Engineer: The target is the secondary thiamine-phosphate synthase enzyme.

Target sequence: MITNSQNIYQQAIRLGTSGKTLQNITSAVQNAVQKSGIQTGMCTLFLRHSSASLIIQENADPDVLKDLERFFAKLVPENGRDYIHADEGPDDMPAHIRTVLTSTSENIPIAQGRLVLGTWQGIYVWEHRDRGRTREVVVHIAGN

Starting minibinder: SKRFEYRKAYAEELAAKGKNGKEFKEVLRNQLPGFDVDKYLPDKNASKKEVLDGFIEAIRKGIV

Here is the predicted structure of the unmutated complex.
């Protein structure tokens, strides 16, 4: 049995969001990978919220992100729907629905100390509420 | 093509975040970690313009 020294590095990223935006956090996550010293392994991201999403999407054309937001605004309208959960404003239950339709976690391999993303893939926190909030992403890195 | 133009514009946006070639390469390493900067772009003594031109050429050739 060849024993590999398995290291674990864990960090939280806290960010202030603006309403209905996708915020690129790729460099913050790569910085955490650099701090970890891990060269080969797995990066797990976990967004500690139920009204925002964590997605991987194209980073070069801003119109892709604009079209995604426009599409979801039509898909999940905020205008007085008949929801049982109604006490936290018109954007709250729609934000939960958007989160169910998307993701709050990502798994990204690490090779040679770098996230194994395609060149044009970015990591985004997607704020679904109308006003910005402080959002927290846990970065969990394991490997050697 | 429109794809080339969007990618070129993004490259220029990233270049604006660094003051010189070294800083621009570091921006690329952090923002685009899947791209092998050291393999395809000029070395540590290159100017920002030389690095940017190299990256744009990589985009044009479809390397990225």
């Amino acid at each position: 049995m060849i024993t590999n020294s398995q290291n674990i590095y864990q960090q939280a990223i806290r960010l202030g969001t603006s309403g209905k935006t996708l915020q690129n956090i790729t460099s913050a996550v790569q910085n955490a990978v650099q701090k970890s010293g891990i060269q080969t392994g797995m990066c797990t991201l976990f967004l500690r919220h139920s009204s925002a999403s964590l997605i991987i999407q194209e980073n070069a054309d801003p119109d892709v992100l604009k079209d995604l937001e426009r599409f979801f605004a039509k898909l999940v309208p905020e205008n007085g729907r008949d929801y049982i959960h109604a006490d936290e404003g018109p954007d709250d239950m729609p934000a939960h629905i958007r989160t169910v339709l998307t993701s709050t976690s990502e798994n990204i391999p690490i090779a040679q100390g770098r996230l194994v993303l395609g060149t044009w893939q970015g990591i985004y926190v997607w704020e679904h509420r109308d006003r910005g909030r402080t959002r927290e992403v846990v970065v969990h890195i394991a490997g050697n | 093509s429109k794809r080339f133009e969007y990618r070129k514009a993004y490259a220029e946006e990233l270049a604006a975040k660094g003051k010189n070639g070294k800083e621009f390469k570091e921006v690329l390493r952090n923002q685009l970690p899947g791209f092998d900067v050291d393999k395809y772009l000029p070395d540590k003594n290159a100017s920002k313009k030389e690095v940017l031109d190299g990256f744009i050429e990589a985009i044009r050739k479809g390397i990225v």

Analyst: All structures and binding outcomes here come from computed predictions, not measurements.

Engineer: What happens with binder tyrosine 10 to phenylalanine, lysine 49 to glutamate and alanine 58 to leucine?

Analyst: Predicted affinity is essentially unchanged, so the starting design remains the incumbent, our best so far. In helix 1, Phe10 rests against target Asn59, Ala60 and Trp120 just as tyrosine does, suggesting the hydroxyl is dispensable. The two helix 3 positions make no lasting contact before or after, while binder Phe35 loses touch with target Thr119.

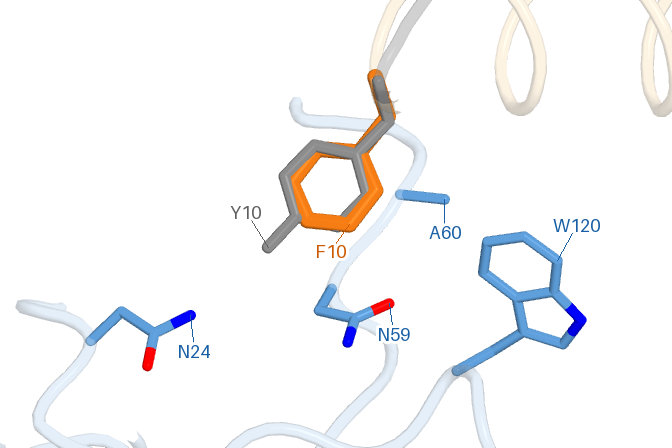
Tyrosine 10 to phenylalanine near target Asn59, Ala60 and Trp120, with the old side chain gray, the new one orange and target residues blue. Dashes in these pictures mark polar contacts in a single prediction; the text goes by what most predictions agree on, which may be fewer bonds.

Engineer: And arginine 7 to tyrosine, also in helix 1?

Analyst: It is predicted to impair binding. Arginine lies against target Trp120. Tyrosine keeps that contact and adds target Ala60, and binder Phe55 also reaches Trp120, so lost contacts aren't the explanation. Perhaps arginine's flexible, positive side chain suits the tryptophan ring better.

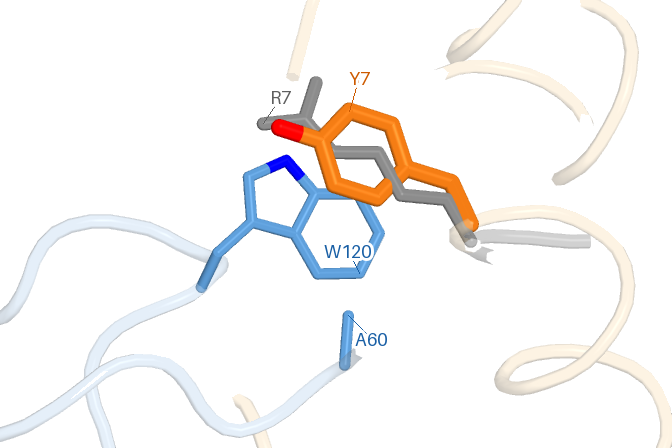
Arginine 7 to tyrosine beside target Ala60 and Trp120.

Engineer: What about leucine 32 to proline, phenylalanine 35 to tyrosine and isoleucine 59 to valine?

Analyst: Predicted affinity falls sharply, and the mutant has no reliable placement. In the incumbent, loop residues Leu32 and Phe35 touch target Thr119, while Ile59 in helix 3 meets target Trp120. Proline could distort the loop and valine shortens a nonpolar contact, but the effects can't be separated.

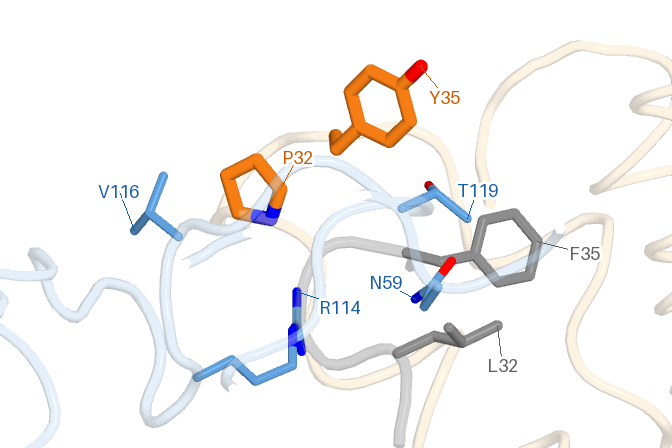
Leucine 32 to proline and phenylalanine 35 to tyrosine, overlaid on the incumbent's pose near target Arg114 and Thr119.

Engineer: Suppose we combine arginine 7 to tyrosine, tyrosine 10 to tryptophan and phenylalanine 35 to tyrosine?

Analyst: The predicted effect is strongly negative, with no trustworthy arrangement of the complex. The original residues cover target Trp120, Asn59, Ala60 and Thr119. Tyr7 is already unfavorable alone, and the two larger side chains may add crowding.

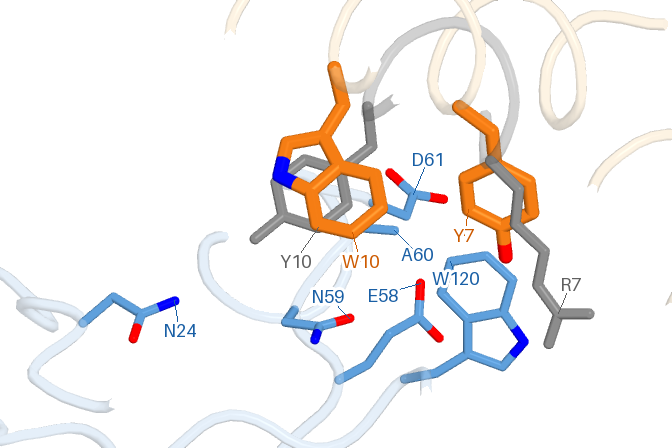
Tyrosine 10 to tryptophan and arginine 7 to tyrosine near target Asn59, Ala60 and Trp120.

Engineer: How does proline 33 to serine fare alone?

Analyst: It is predicted to bind far more weakly, and its position on the target becomes uncertain. This loop proline nestles against target Thr26, Gln30 and Leu115, with a backbone hydrogen bond to target Arg114. Serine probably gives up both the nonpolar surface and the rigidity that holds the loop in place.

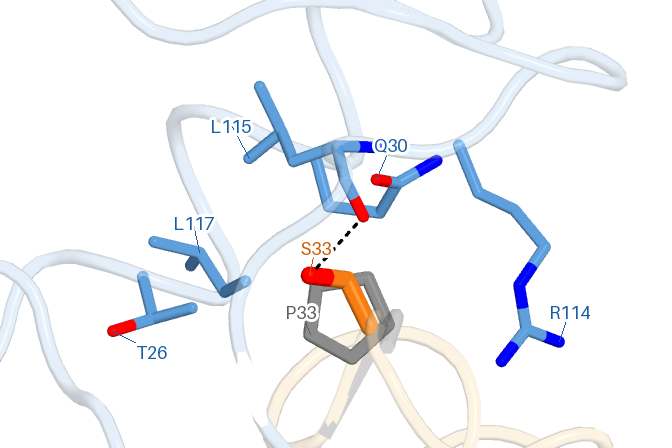
Proline 33 to serine among target Thr26, Gln30, Arg114 and Leu115.

Engineer: And valine 64 to methionine, at the binder's C-terminus?

Analyst: Predicted affinity holds about steady, and the incumbent stays. Methionine covers target Thr119 and Trp120 as valine does, though binder Pro33 loses its hydrogen bond to target Arg114. The chain end seems to have room for a longer nonpolar side chain.

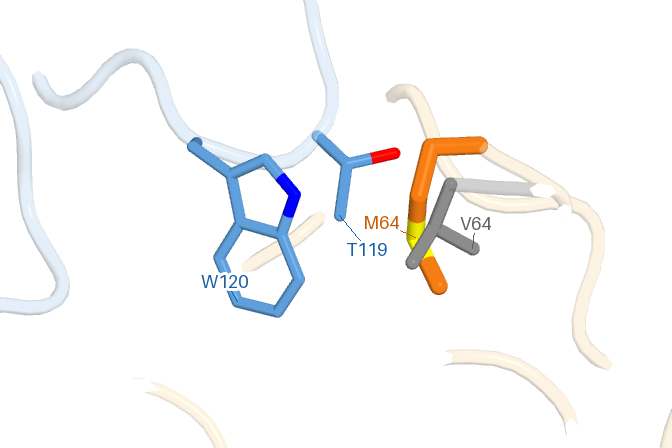
Valine 64 to methionine beside target Thr119 and Trp120.

Engineer: What of arginine 7 to tyrosine with asparagine 30 to aspartate and isoleucine 59 to alanine?

Analyst: Predicted affinity decreases greatly, and no convincing complex emerges. Binder Arg7 and Ile59 both normally touch target Trp120, so the mutant alters that patch twice over. It also puts a charge in helix 2, where binder Asn30 meets target Ser27. Any of these could contribute.

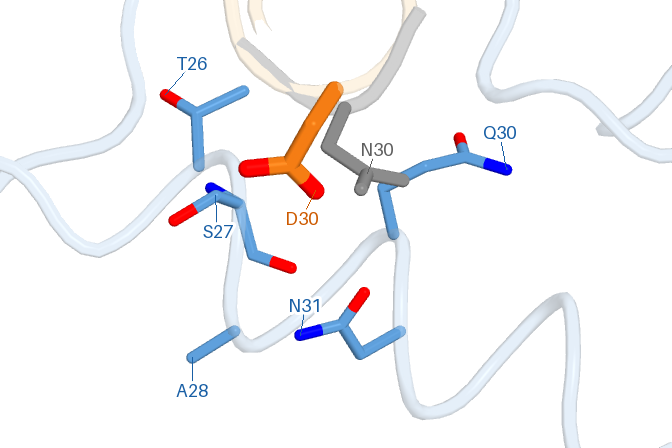
Asparagine 30 to aspartate, overlaid on the incumbent's pose near target Ser27, Gln30 and Asn31.

Engineer: What does leucine 32 to phenylalanine do?

Analyst: It is predicted to impair binding severely, leaving the docking unresolved. Leucine sits against target Thr119. Since phenylalanine is also nonpolar, the likely problem is shape: a broad, rigid ring may not fit where a branched chain does.

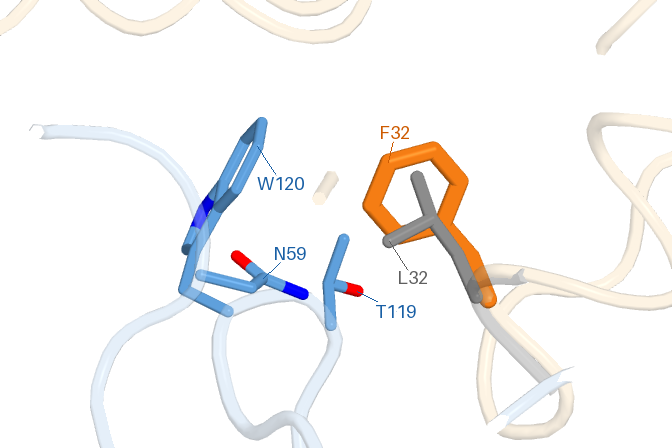
Leucine 32 to phenylalanine near target Asn59, Thr119 and Trp120.

Engineer: And asparagine 30 to leucine?

Analyst: This is predicted to improve binding, and the mutant becomes the incumbent. Asparagine touches only target Ser27, whereas leucine extends along that target helix to Gln30 and Asn31. Polar residues still offer carbon surfaces to pack against, which leucine probably exploits. It also favors a helical backbone more than asparagine does.

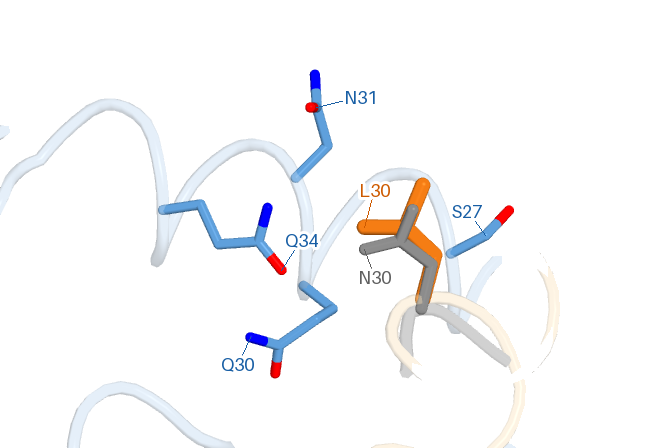
Asparagine 30 to leucine facing target Ser27, Gln30 and Asn31.

Engineer: From there, what about leucine 30 to asparagine, proline 33 to aspartate and valine 64 to phenylalanine?

Analyst: The mutant is predicted to bind much more weakly, with no dependable binding mode. It undoes the leucine gain, removes the proline lying against target Leu115 and adds bulk by target Thr119 and Trp120. The serine result makes proline's loss a suspect, though it isn't isolated here.

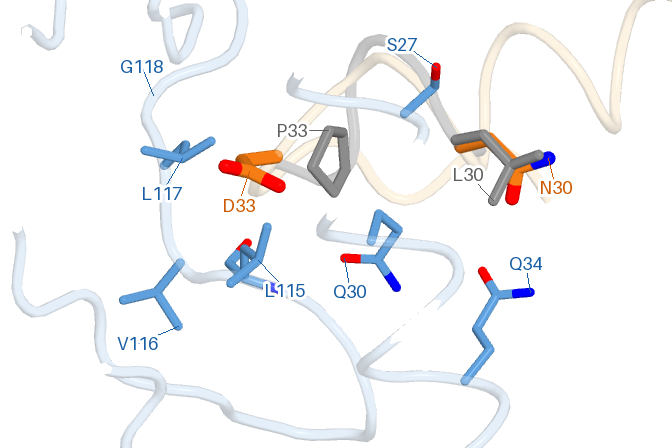
Proline 33 to aspartate and leucine 30 to asparagine, overlaid on the incumbent's pose near target Ser27, Gln30 and Leu115.

Engineer: And tyrosine 10 to phenylalanine, leucine 30 to asparagine and glutamine 31 to asparagine?

Analyst: Predicted affinity falls. Phe10 preserves tyrosine's contacts, but binder Asn30 retreats to target Ser27 alone. Next door in helix 2, the incumbent's Gln31 hydrogen-bonds to Ser27, while the shorter asparagine only grazes target Thr26, Ser27 and Asn59. Helix 2's looser fit is the likely cause.

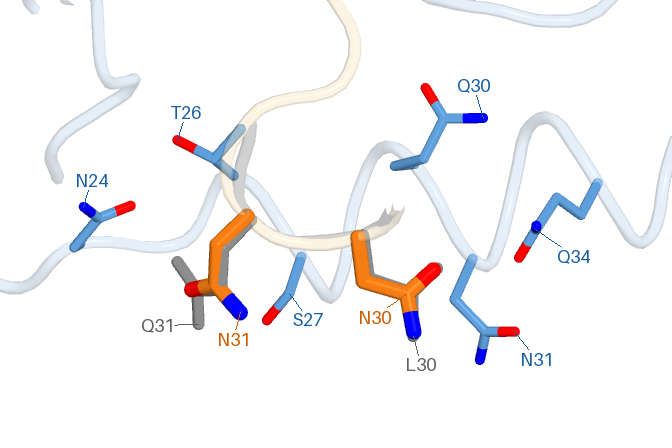
Leucine 30 to asparagine and glutamine 31 to asparagine near target Thr26, Ser27, Gln30 and Asn31.

Engineer: How about aspartate 36 to glutamate, in the binder's loop?

Analyst: The predicted effect is neutral, so the mutation isn't kept. Aspartate touches target Arg114, and the longer glutamate forms a salt bridge with it. Competition from water may cancel what that pairing offers.

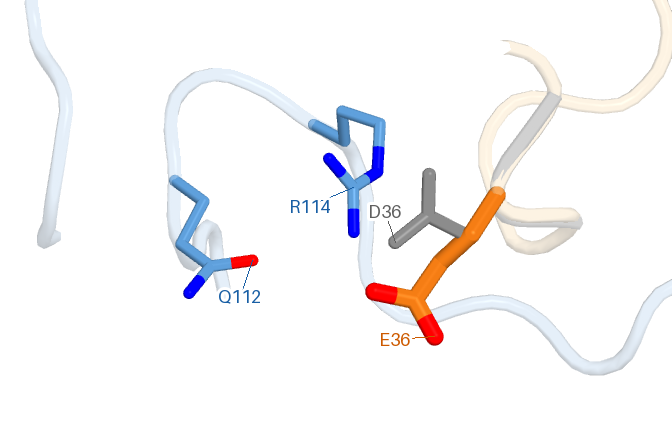
Aspartate 36 to glutamate near target Gln112 and Arg114.

Engineer: What follows from tyrosine 6 to glutamate, arginine 7 to lysine and tyrosine 10 to arginine, all in helix 1?

Analyst: Predicted affinity decreases. Binder Tyr6 leans on target Asp61, and glutamate there brings negative charge close to both Asp61 and target Glu58. Lys7 still touches target Trp120. So does Arg10, but it trades packing on target Asn59 and Ala60 for a hydrogen bond to Asn59's backbone. Repulsion and the missing ring plausibly outweigh the gains, which include a salt bridge from binder Arg3 to Glu58.

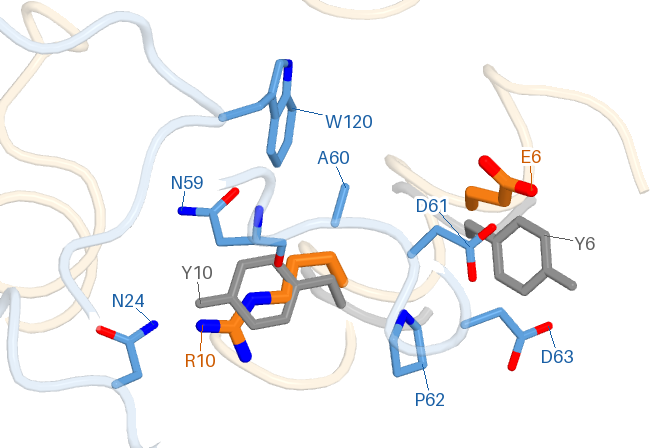
Tyrosine 10 to arginine and tyrosine 6 to glutamate near target Asn59, Asp61 and Trp120.

Engineer: And leucine 32 to tyrosine, proline 33 to arginine and phenylalanine 35 to tryptophan?

Analyst: The predicted effect is heavily negative, and the binder can't be placed with confidence. Every mutation enlarges a loop residue that lies against target Thr119 or Leu115. Together they probably overfill the space and reshape the loop.

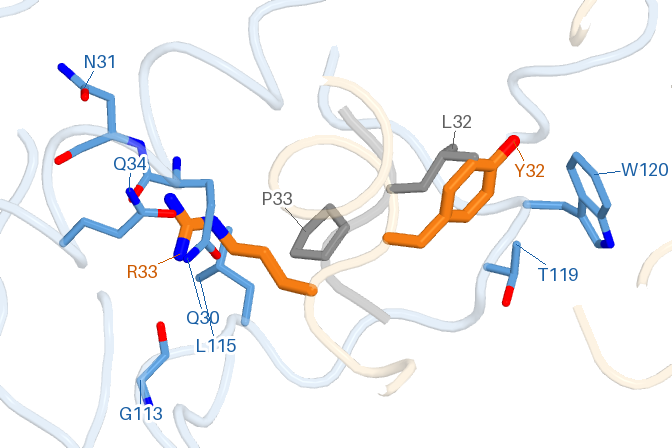
Proline 33 to arginine and leucine 32 to tyrosine, overlaid on the incumbent's pose near target Gln30, Leu115 and Thr119.

Engineer: What about glutamine 31 to histidine?

Analyst: Predicted binding stays much the same, and the incumbent stands. Histidine remains against target Ser27 without glutamine's hydrogen bond, while binder Phe55 comes into contact with target Trp120. That hydrogen bond appears expendable.

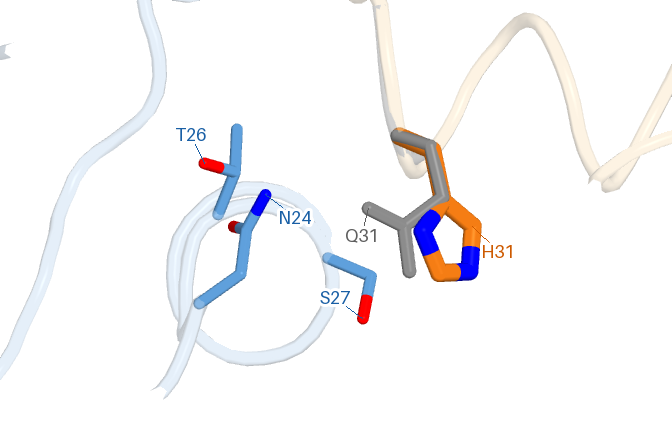
Glutamine 31 to histidine near target Asn24, Thr26 and Ser27.

Engineer: And valine 51 to isoleucine, in helix 3?

Analyst: Predicted affinity hardly moves, so valine stays. Neither residue makes steady contact with the target. Elsewhere, binder Tyr6 picks up target Glu58 and Ala60, and binder Gln31 stops packing against target Ser27, with no evident net effect.

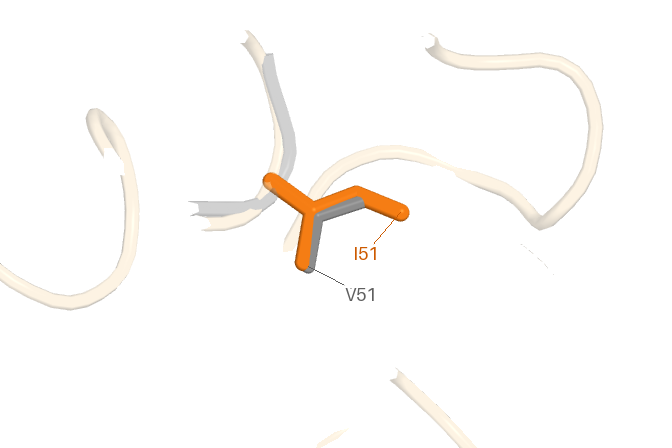
Valine 51 to isoleucine, with no target residue near enough to show.

Engineer: How do arginine 7 to glycine, leucine 30 to phenylalanine and glutamine 31 to arginine do together?

Analyst: They are predicted to impair binding greatly. Phe30 keeps leucine's contacts, reaches target Gln34 and adds a backbone hydrogen bond to target Ser27, while binder Asp36 gains a salt bridge to target Arg114. But Arg31 leaves Ser27 for target Asn24, and Gly7 scarcely meets target Trp120. Glycine may both expose that ring and loosen helix 1, though its share is unknown.

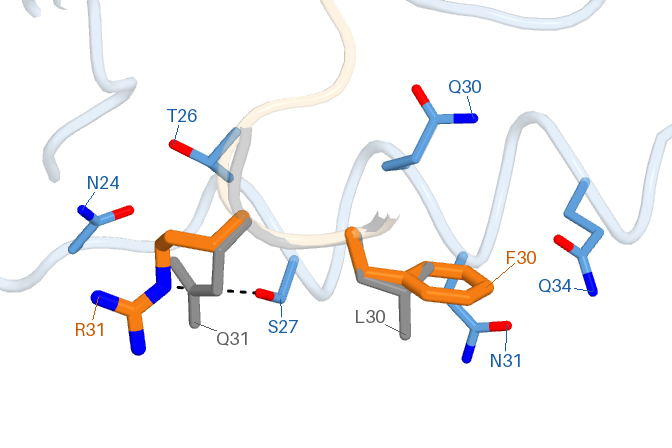
Leucine 30 to phenylalanine and glutamine 31 to arginine near target Asn24, Ser27, Gln30 and Gln34.

Engineer: What about tyrosine 6 to lysine, lysine 25 to leucine and glutamine 31 to histidine?

Analyst: Predicted affinity rises, making this the new incumbent. Lys6 keeps tyrosine's contact with target Asp61 and adds salt bridges to Asp61 and target Asp63. His31 sits on target Ser27 without the hydrogen bond, a change that is neutral alone. Position 25 in helix 2 stays clear of the target. Charge pairing is the likeliest explanation, but Leu25 could contribute indirectly.

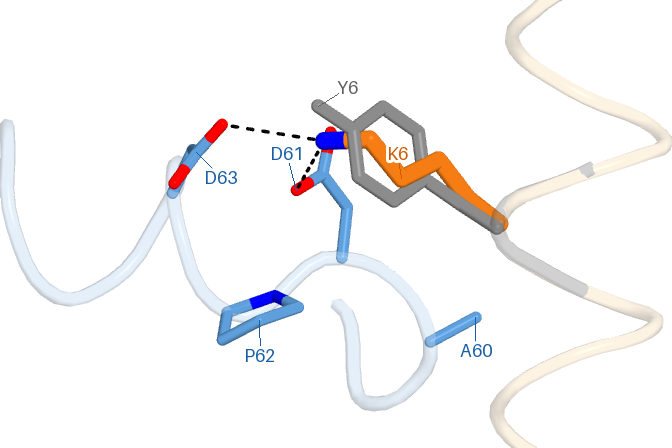
Tyrosine 6 to lysine beside target Asp61 and Asp63.

Engineer: On that background, what does leucine 32 to aspartate do?

Analyst: Predicted affinity falls steeply. Aspartate still touches target Thr119 and even hydrogen-bonds to it, and binder Tyr10 gains a hydrogen bond to target Asn59. Those bonds probably can't repay the cost of partly burying a charge where leucine fits.

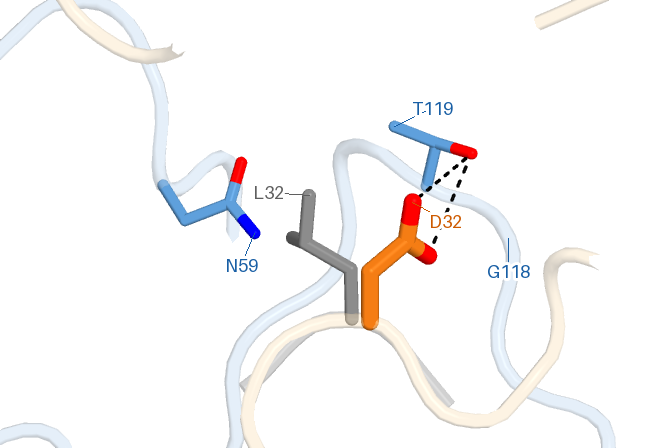
Leucine 32 to aspartate near target Asn59, Gly118 and Thr119.

Engineer: Which design comes out best overall?

Analyst: The one carrying tyrosine 6 to lysine, lysine 25 to leucine, asparagine 30 to leucine and glutamine 31 to histidine. It is predicted to bind far more tightly than the start, with a confidently modelled interface.

Its sequence is: SKRFEKRKAYAEELAAKGKNGKEFLEVLRLHLPGFDVDKYLPDKNASKKEVLDGFIEAIRKGIV

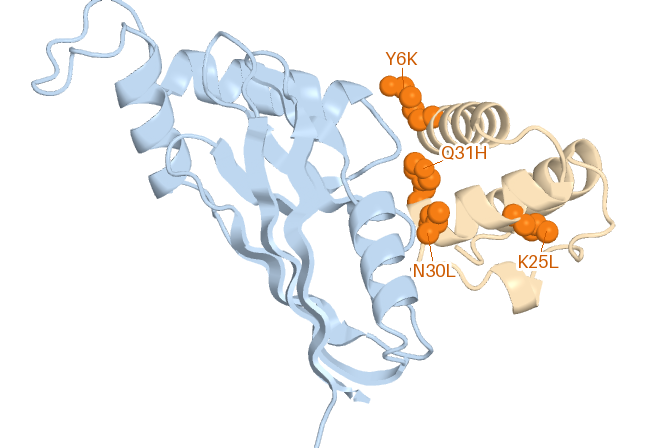
The final complex, with the target pale blue, the binder pale orange and side chains that differ from the start as orange spheres.

Engineer: So what does this target want from a binder?

Analyst: The predictions favor a close-fitting nonpolar loop, with Pro33 against target Thr26, Gln30 and Leu115, and Leu32 and Phe35 on target Thr119. Around target Trp120, they favor binder Arg7, a tyrosine or phenylalanine at 10, Ile59, and valine or methionine at 64. The evidence for Phe35 and Ile59 comes only from combined mutations.

They also favor leucine at binder position 30 along the target's Ser27 helix, glutamine or histidine at 31, and probably a positive charge at 6 facing target Asp61 and Asp63.

They argue against replacing Pro33, putting a ring or negative charge at 32, using tyrosine at 7 and, less certainly, glycine at 7 or an acid at 6. An extra hydrogen bond or salt bridge does not by itself ensure tighter predicted binding, especially when it displaces a well-fitting nonpolar side chain.